Student: How does a nanobody hold a site where greasy proline, leucine and tyrosine side chains lie among charges of both signs? The target is an arylesterase from a bioreactor metagenome.

Target sequence: MSDDIRGVVDAMQLKNITLGGHSTGGGIAVRYMARHKEHGVSRLALFAAAAPSLIQRPYFPYGLSKQAVLDIIRGTYEDRPLMLQNFGNMIFHNYVTPGISDWIFTLGLEASSWATAAVANTWLDEEALFGDLETIQVPTLILHGLDDRVCLYPLALAQKKGIKNARLVPFESCGHFLFYDQSERFNKELMQFIEE

Starting nanobody: QVQLVESGGGLVQAGGSLRLSCAASGFTFSRQAMYWYRQAPGKEREWVAAILSDDDFAEYADSVKGRFTISRDNAKNTVYLQMNSLKPEDTAVYYCYVRLSGKYWGQGTQVTVSA

Predicted starting complex, target first:
Amino acid sequence: MSDDIRGVVDAMQLKNITLGGHSTGGGIAVRYMARHKEHGVSRLALFAAAAPSLIQRPYFPYGLSKQAVLDIIRGTYEDRPLMLQNFGNMIFHNYVTPGISDWIFTLGLEASSWATAAVANTWLDEEALFGDLETIQVPTLILHGLDDRVCLYPLALAQKKGIKNARLVPFESCGHFLFYDQSERFNKELMQFIEE
Amino acid sequence: QVQLVESGGGLVQAGGSLRLSCAASGFTFSRQAMYWYRQAPGKEREWVAAILSDDDFAEYADSVKGRFTISRDNAKNTVYLQMNSLKPEDTAVYYCYVRLSGKYWGQGTQVTVSA
């Protein structure tokens, strides 16, 4: 996935961009920065990013258990609508209208079970992100909800620890979709960072 | 039976110092990030500091940076908050916190900073 980002950057001749990534997209962005040596990117922005690891490991005690990830993989084949409803219940801190909830659920149904399983398997296998964080030299903004139930807040602390030039902005009373839960603050922090 | 027990609060004059302790039990302390929060009268509970388990990396709210230091002793299952240069605005009940499968709070310890 990070190599596809490089293809876009090269095809569009992008320079001095701010690369942003949310959740799994944050992990992809971190991987891009390390693999492509920050090519074309002058700033990194991470929003509830799934880095350095979404799962618990002997040396990293934060995140989902391996069994929880295996249950997601099983659930997407056995009862994908239920798996998606359960995930939706985890991502928002604030009440959402049934219309927004249904819309996001419908978007989730459009992805294949195979693609969902493939992404979840990368969470189990990927260990490169621990080292990748330490290679990042550009100014980096980390926005993370303290009540995030998908990417636990210690992941943001680990990002701040690993990235030399990072600023961590905690979002109190905020879950995984911080651009929804606290959209005004999210936009303000991001715009200020881009303009610096 | 997750338990978090804070101690070390009290009355102190502005400019003074206090050290809070939080004794933890009922979970594997050495594998968890630990947090301090506070709640001033009539205000919402706010985050103060956090510390990782694996190398004592710590972060602070802007209002306390440079004055407060969070630390931990994994052998004693205890997290500390050293509070220096205290201001009346620091008056609050201070809570120890851990996130496991759920949210777990201590009962809190009162810190009162007089002018």

Tutor: It has to cover the nonpolar surface while accommodating the charges around it. Every structure here is modelled, and every effect on binding is a computed judgement of that interface, not a measurement. Numbering runs sequentially along each chain, without an antibody scheme.

Student: In CDR2, the binder's F57 rests against the target's L157, K160 and K161. What does F57I do?

Tutor: It is predicted to be severely damaging, and the mutant has no reliable pose. Isoleucine probably cannot span the leucine and the lysine stems as a flat ring does.

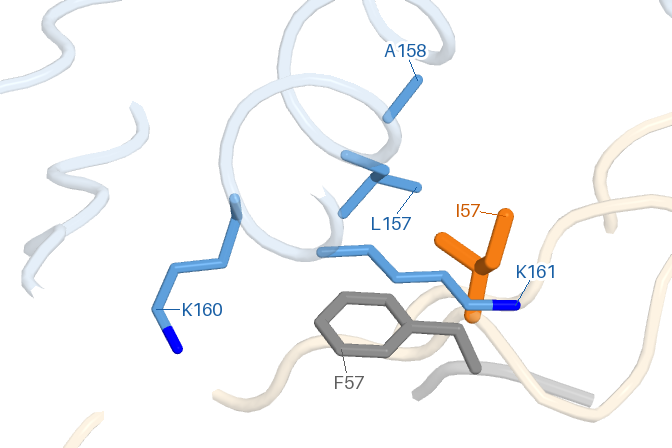
F57I beside target L157, A158, K160 and K161, with the old side chain gray, the new one orange and target residues blue. Here and below, any dashes link polar atoms that lie close in one sampled model; some don't hold up in repeat predictions, and the text doesn't count them.

Student: Nearby, the binder's D55 touches target K161 and forms a salt bridge with it. What about D55Y?

Tutor: Predicted binding is greatly reduced, again without a trustworthy placement. The lost charge or the added bulk could be responsible.

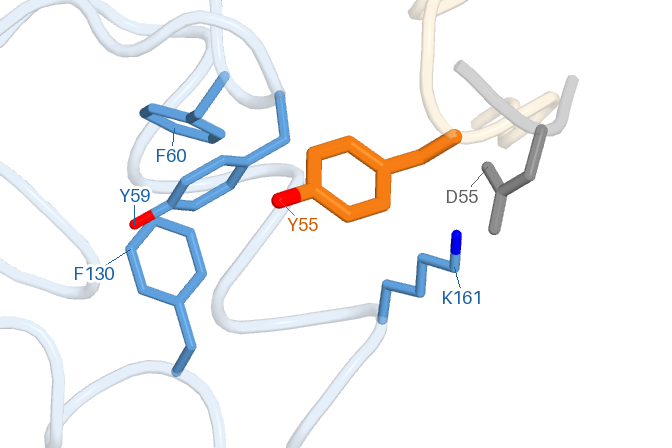
D55Y with target Y59, F60, F130 and K161.

Student: And D55G, which removes that same bridging side chain altogether?

Tutor: Predicted binding is improved, making this the best design so far. G55 has no lasting target contact, but the binder's D56 takes over the bridge to K161, and its R99 now leans on target R149. Glycine may let the loop rearrange. Since both mutations remove the charge, tyrosine's trouble more likely lies in its bulk or backbone preferences.

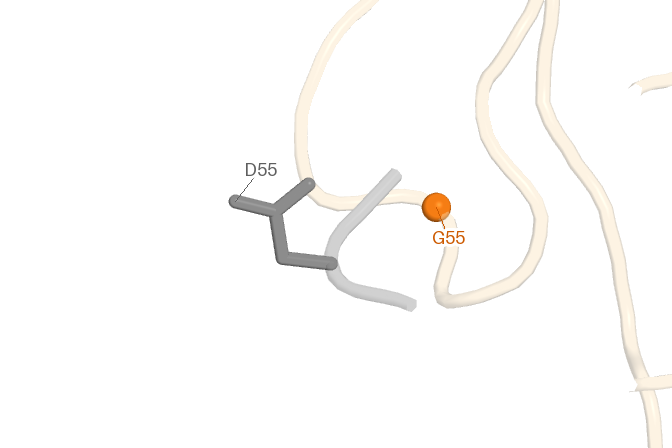
D55G, with the old binder laid onto the new pose and no target residue close enough to draw.

Student: Keeping G55, what happens with A33K and R99G together? A33 in CDR1 touches target P154, and R99 in CDR3 lies against the similarly charged R149.

Tutor: The pair is predicted to diminish binding sharply, and no dependable pose emerges. Lysine may crowd a nonpolar spot, or glycine may loosen CDR3, but their effects cannot be separated.

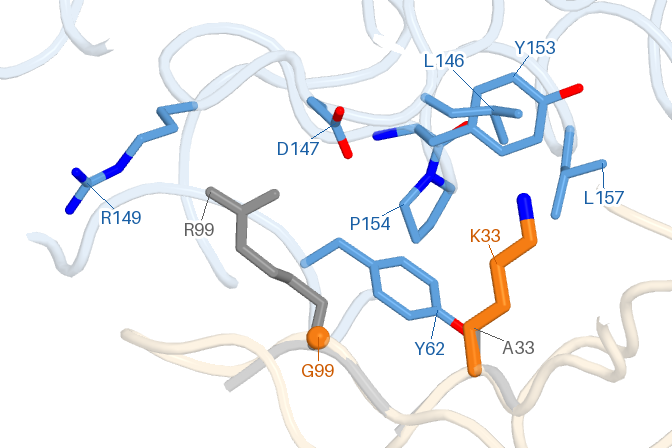
A33K and R99G laid onto the earlier design's pose, with target Y62, L146, D147, R149, Y153, P154 and L157.

Student: In the best design so far, CDR1's R31 contacts target P61. How does R31L fare?

Tutor: It is predicted to bind much more weakly. Leucine still touches P61, so the contacts don't explain the drop. In the starting design, arginine hydrogen-bonded to the backbone of target R57 and P58, which hints that polar reach is useful here.

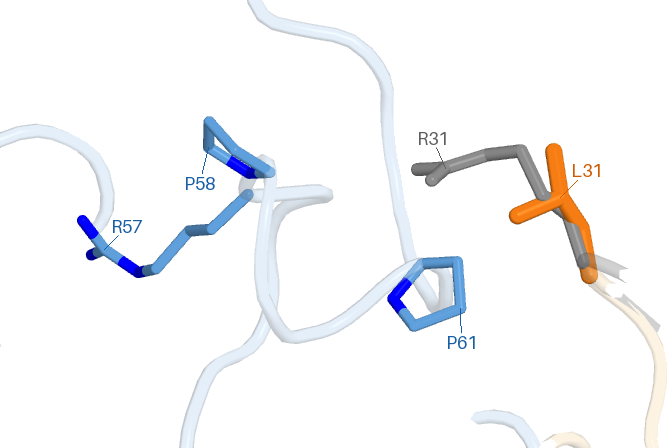
R31L with target R57, P58 and P61.

Student: The binder's D56 now holds the salt bridge to target K161. What about D56S?

Tutor: Predicted binding is weaker. Serine hydrogen-bonds to K161, while the binder's E59 loses its contact with target L157 and its bridge to K160. A neutral hydroxyl seems to anchor this loop less well than a carboxylate.

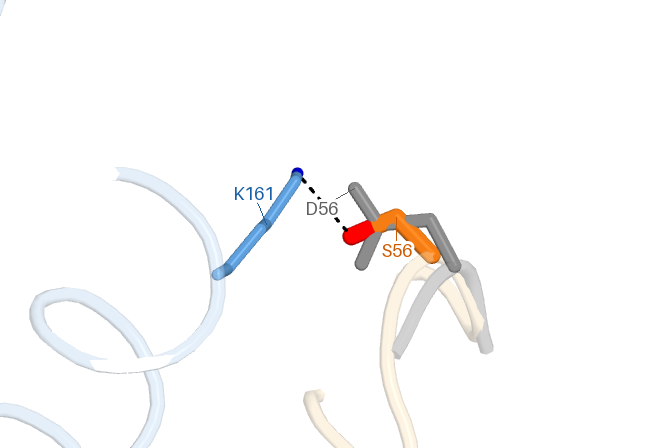
D56S with target K161.

Student: What if E59 itself changes, through E59V? It lies along target L157 and K160 and pairs with the lysine's charge.

Tutor: That is predicted to be very damaging, leaving the binder's position uncertain. Valine lacks both the reach and the charge of glutamate, and either could matter.

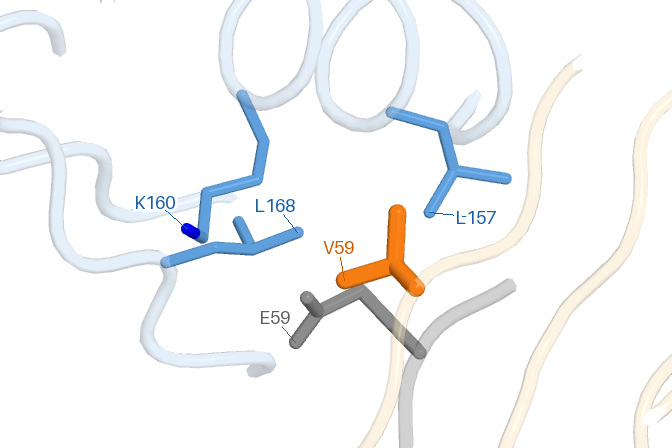
E59V with target L157, K160 and L168.

Student: S53 in CDR2 hydrogen-bonds to target Y62 through both backbone and side chain. What does S53I do?

Tutor: It is predicted to diminish binding. Isoleucine keeps the backbone bond and presses against target P61 and Y62, but gives up the side-chain bond. That loss, or an awkward branched shape, might outweigh the extra packing.

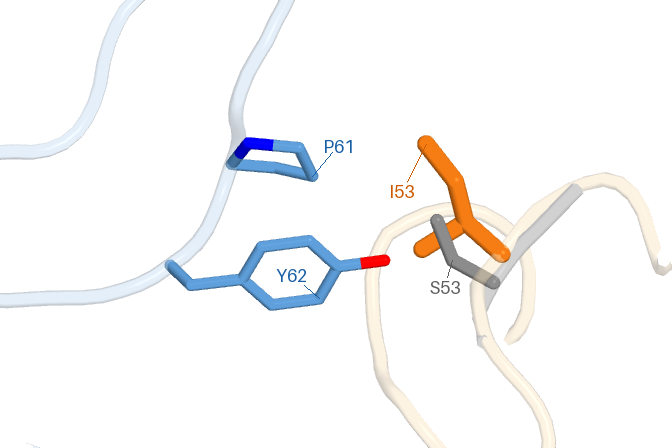
S53I with target P61 and Y62.

Student: S101 in CDR3 only grazes target R149. Does S101A matter?

Tutor: Predicted binding is essentially unchanged, and the mutation is not kept. Alanine makes no persistent contact, suggesting that this position contributes little.

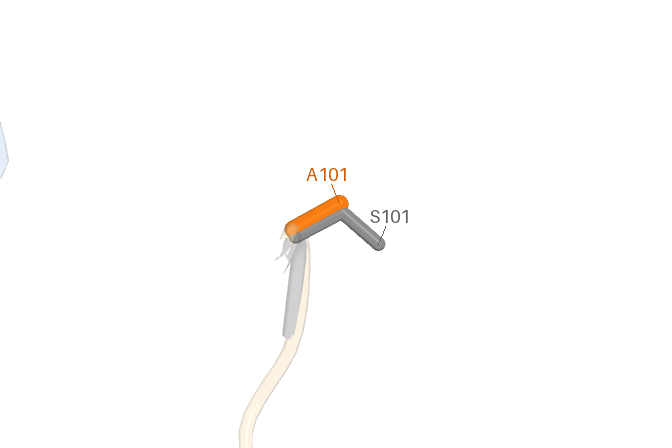
S101A, with no target residue close enough to draw.

Student: Returning to the binder's S53 and its hydrogen bonds to target Y62, what about S53A?

Tutor: This is predicted to be advantageous, and it joins G55 in the best design so far. Alanine retains the backbone bond and nestles against Y62. The hydroxyl therefore looks dispensable, which points to shape as isoleucine's problem.

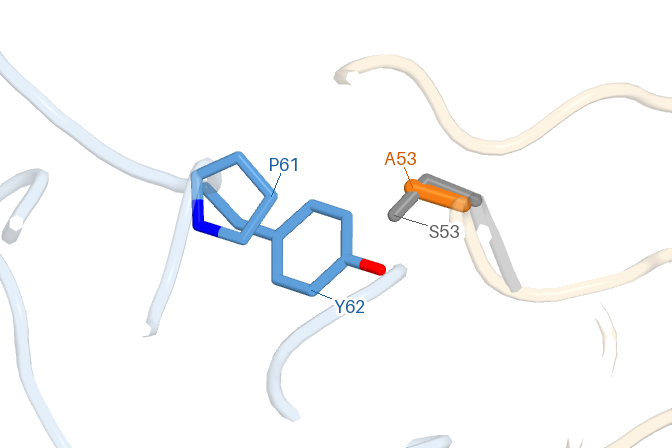
S53A with target P61 and Y62.

Student: The binder's R99 still sits against the positive charge of target R149. What does R99N do?

Tutor: It is predicted to be tolerated, with no real gain, so arginine stays. Asparagine merely brushes target L146. Relief from repulsion may be offset by lost packing.

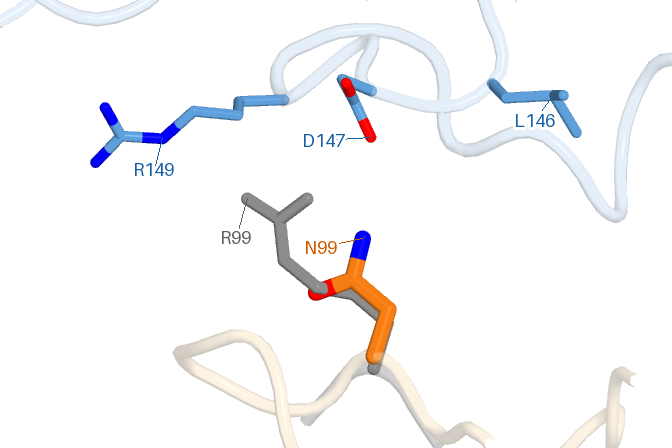
R99N with target L146, D147 and R149.

Student: L52 in CDR2 fits among target Y62, P154 and L157. How about L52V?

Tutor: Predicted binding is far weaker. Valine reaches only L157, and the binder's E59 loses its bridge to target K160. The shorter side chain apparently leaves this hydrophobic patch underfilled.

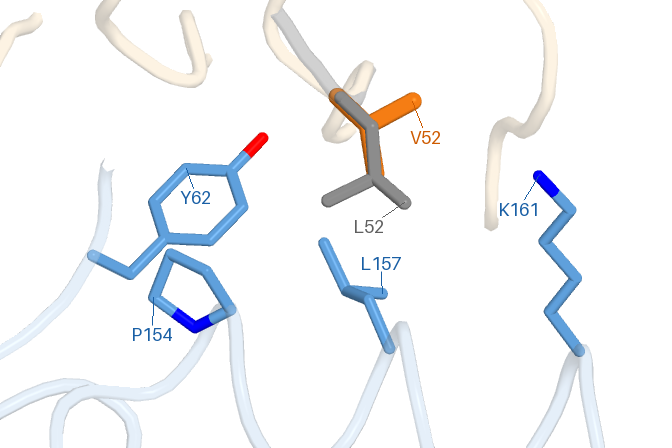
L52V with target Y62, P154, L157 and K161.

Student: What about A33V with S101Q? The binder's A33 touches target P154, while S101 has no regular partner.

Tutor: Predicted binding stays about level, and neither is carried forward. V33 meets target Y62, P154 and L157, while Q101 remains unengaged. The binder's R99 trades contact with R149 for a salt bridge to target D147, but its L52 loses P154 and its F57 loses L157. Packing seems to be redistributed with no net benefit.

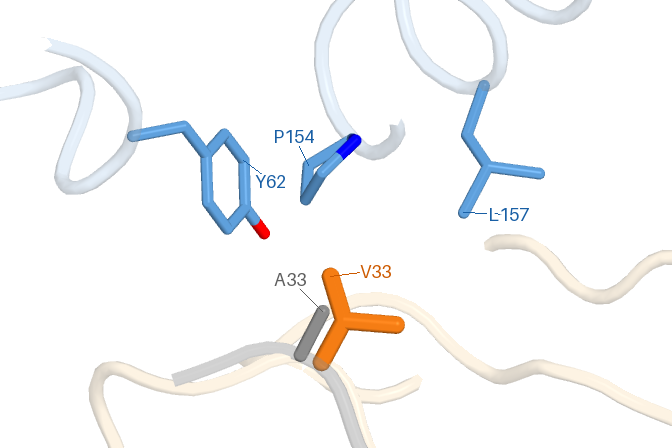
A33V with target Y62, P154 and L157.

Student: And L52I with R99P? The binder's leucine contacts target Y62, P154 and L157, and its arginine lies against R149.

Tutor: This mutant is predicted to bind far more weakly, with no convincing pose. Isoleucine branches near the backbone, as valine does, and proline could distort CDR3. Either or both may be responsible.

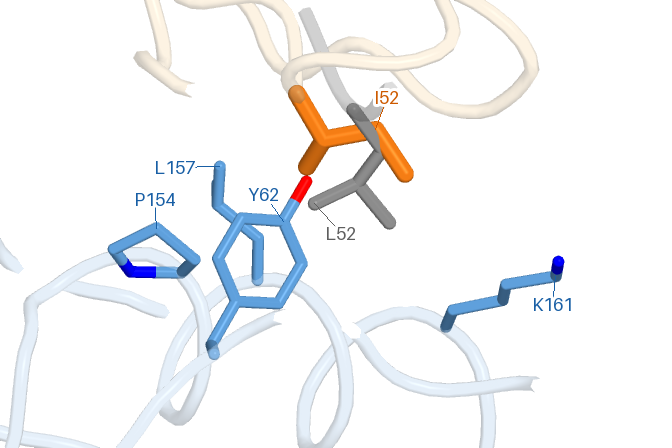
L52I with target Y62, P154, L157 and K161.

Student: What happens with A53H and R99Q? The binder's A53 touches target Y62 and bonds to it through the backbone, and R99 is still beside R149.

Tutor: Together they are predicted to boost binding, and both are kept. H53 lies against target P61 and Y62, keeps the backbone bond and adds a side-chain hydrogen bond to Y62. The binder's A33 now reaches Y62 too. Q99 lightly skims target L146, D147, D148, R149 and L152. A flat polar ring may fit where isoleucine did not, and glutamine removes a like-charge pairing, but neither mutation can take the credit alone.

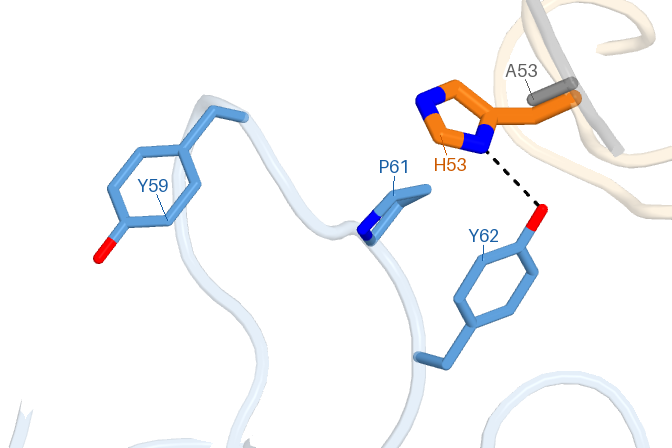
A53H with target Y59, P61 and Y62.

Student: Which design comes out best overall?

Tutor: That one, carrying D55G, S53H and R99Q relative to the start. Its predicted binding is much stronger, and its interface is modelled with confidence.

Final nanobody: QVQLVESGGGLVQAGGSLRLSCAASGFTFSRQAMYWYRQAPGKEREWVAAILHDGDFAEYADSVKGRFTISRDNAKNTVYLQMNSLKPEDTAVYYCYVQLSGKYWGQGTQVTVSA

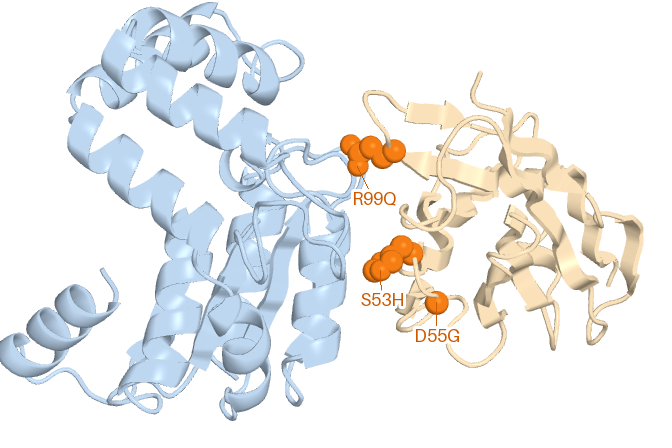
The whole final complex, with the target pale blue, the binder pale orange and side chains that differ from the start as orange spheres.

Student: So what does this target want from a binder?

Tutor: The predictions favor a well-fitted hydrophobic center, with the binder's L52 among target Y62, P154 and L157, a small residue at 33, and aromatic F57 across L157 and the lysine stems. They favor acidic D56 and E59 beside target K161 and K160, although E59 ends with packing but no salt bridge. Binder position 55 does best as glycine, and 31 as arginine. Position 53 suits alanine or, alongside Q99, histidine, with its backbone bonded to target Y62. Position 99 accepts a neutral amide, and 101 seems permissive.

The binder's Y35 on target Y153, W47 on L146, P170 and E172, and K103 bridging D147 also persist, though no mutant tests them. The predictions argue against tyrosine at 55, leucine at 31, serine at 56, and valine or isoleucine as tried at 52, 53, 57 and 59. Lysine at 33 and glycine or proline at 99 are suspect only as parts of paired mutations.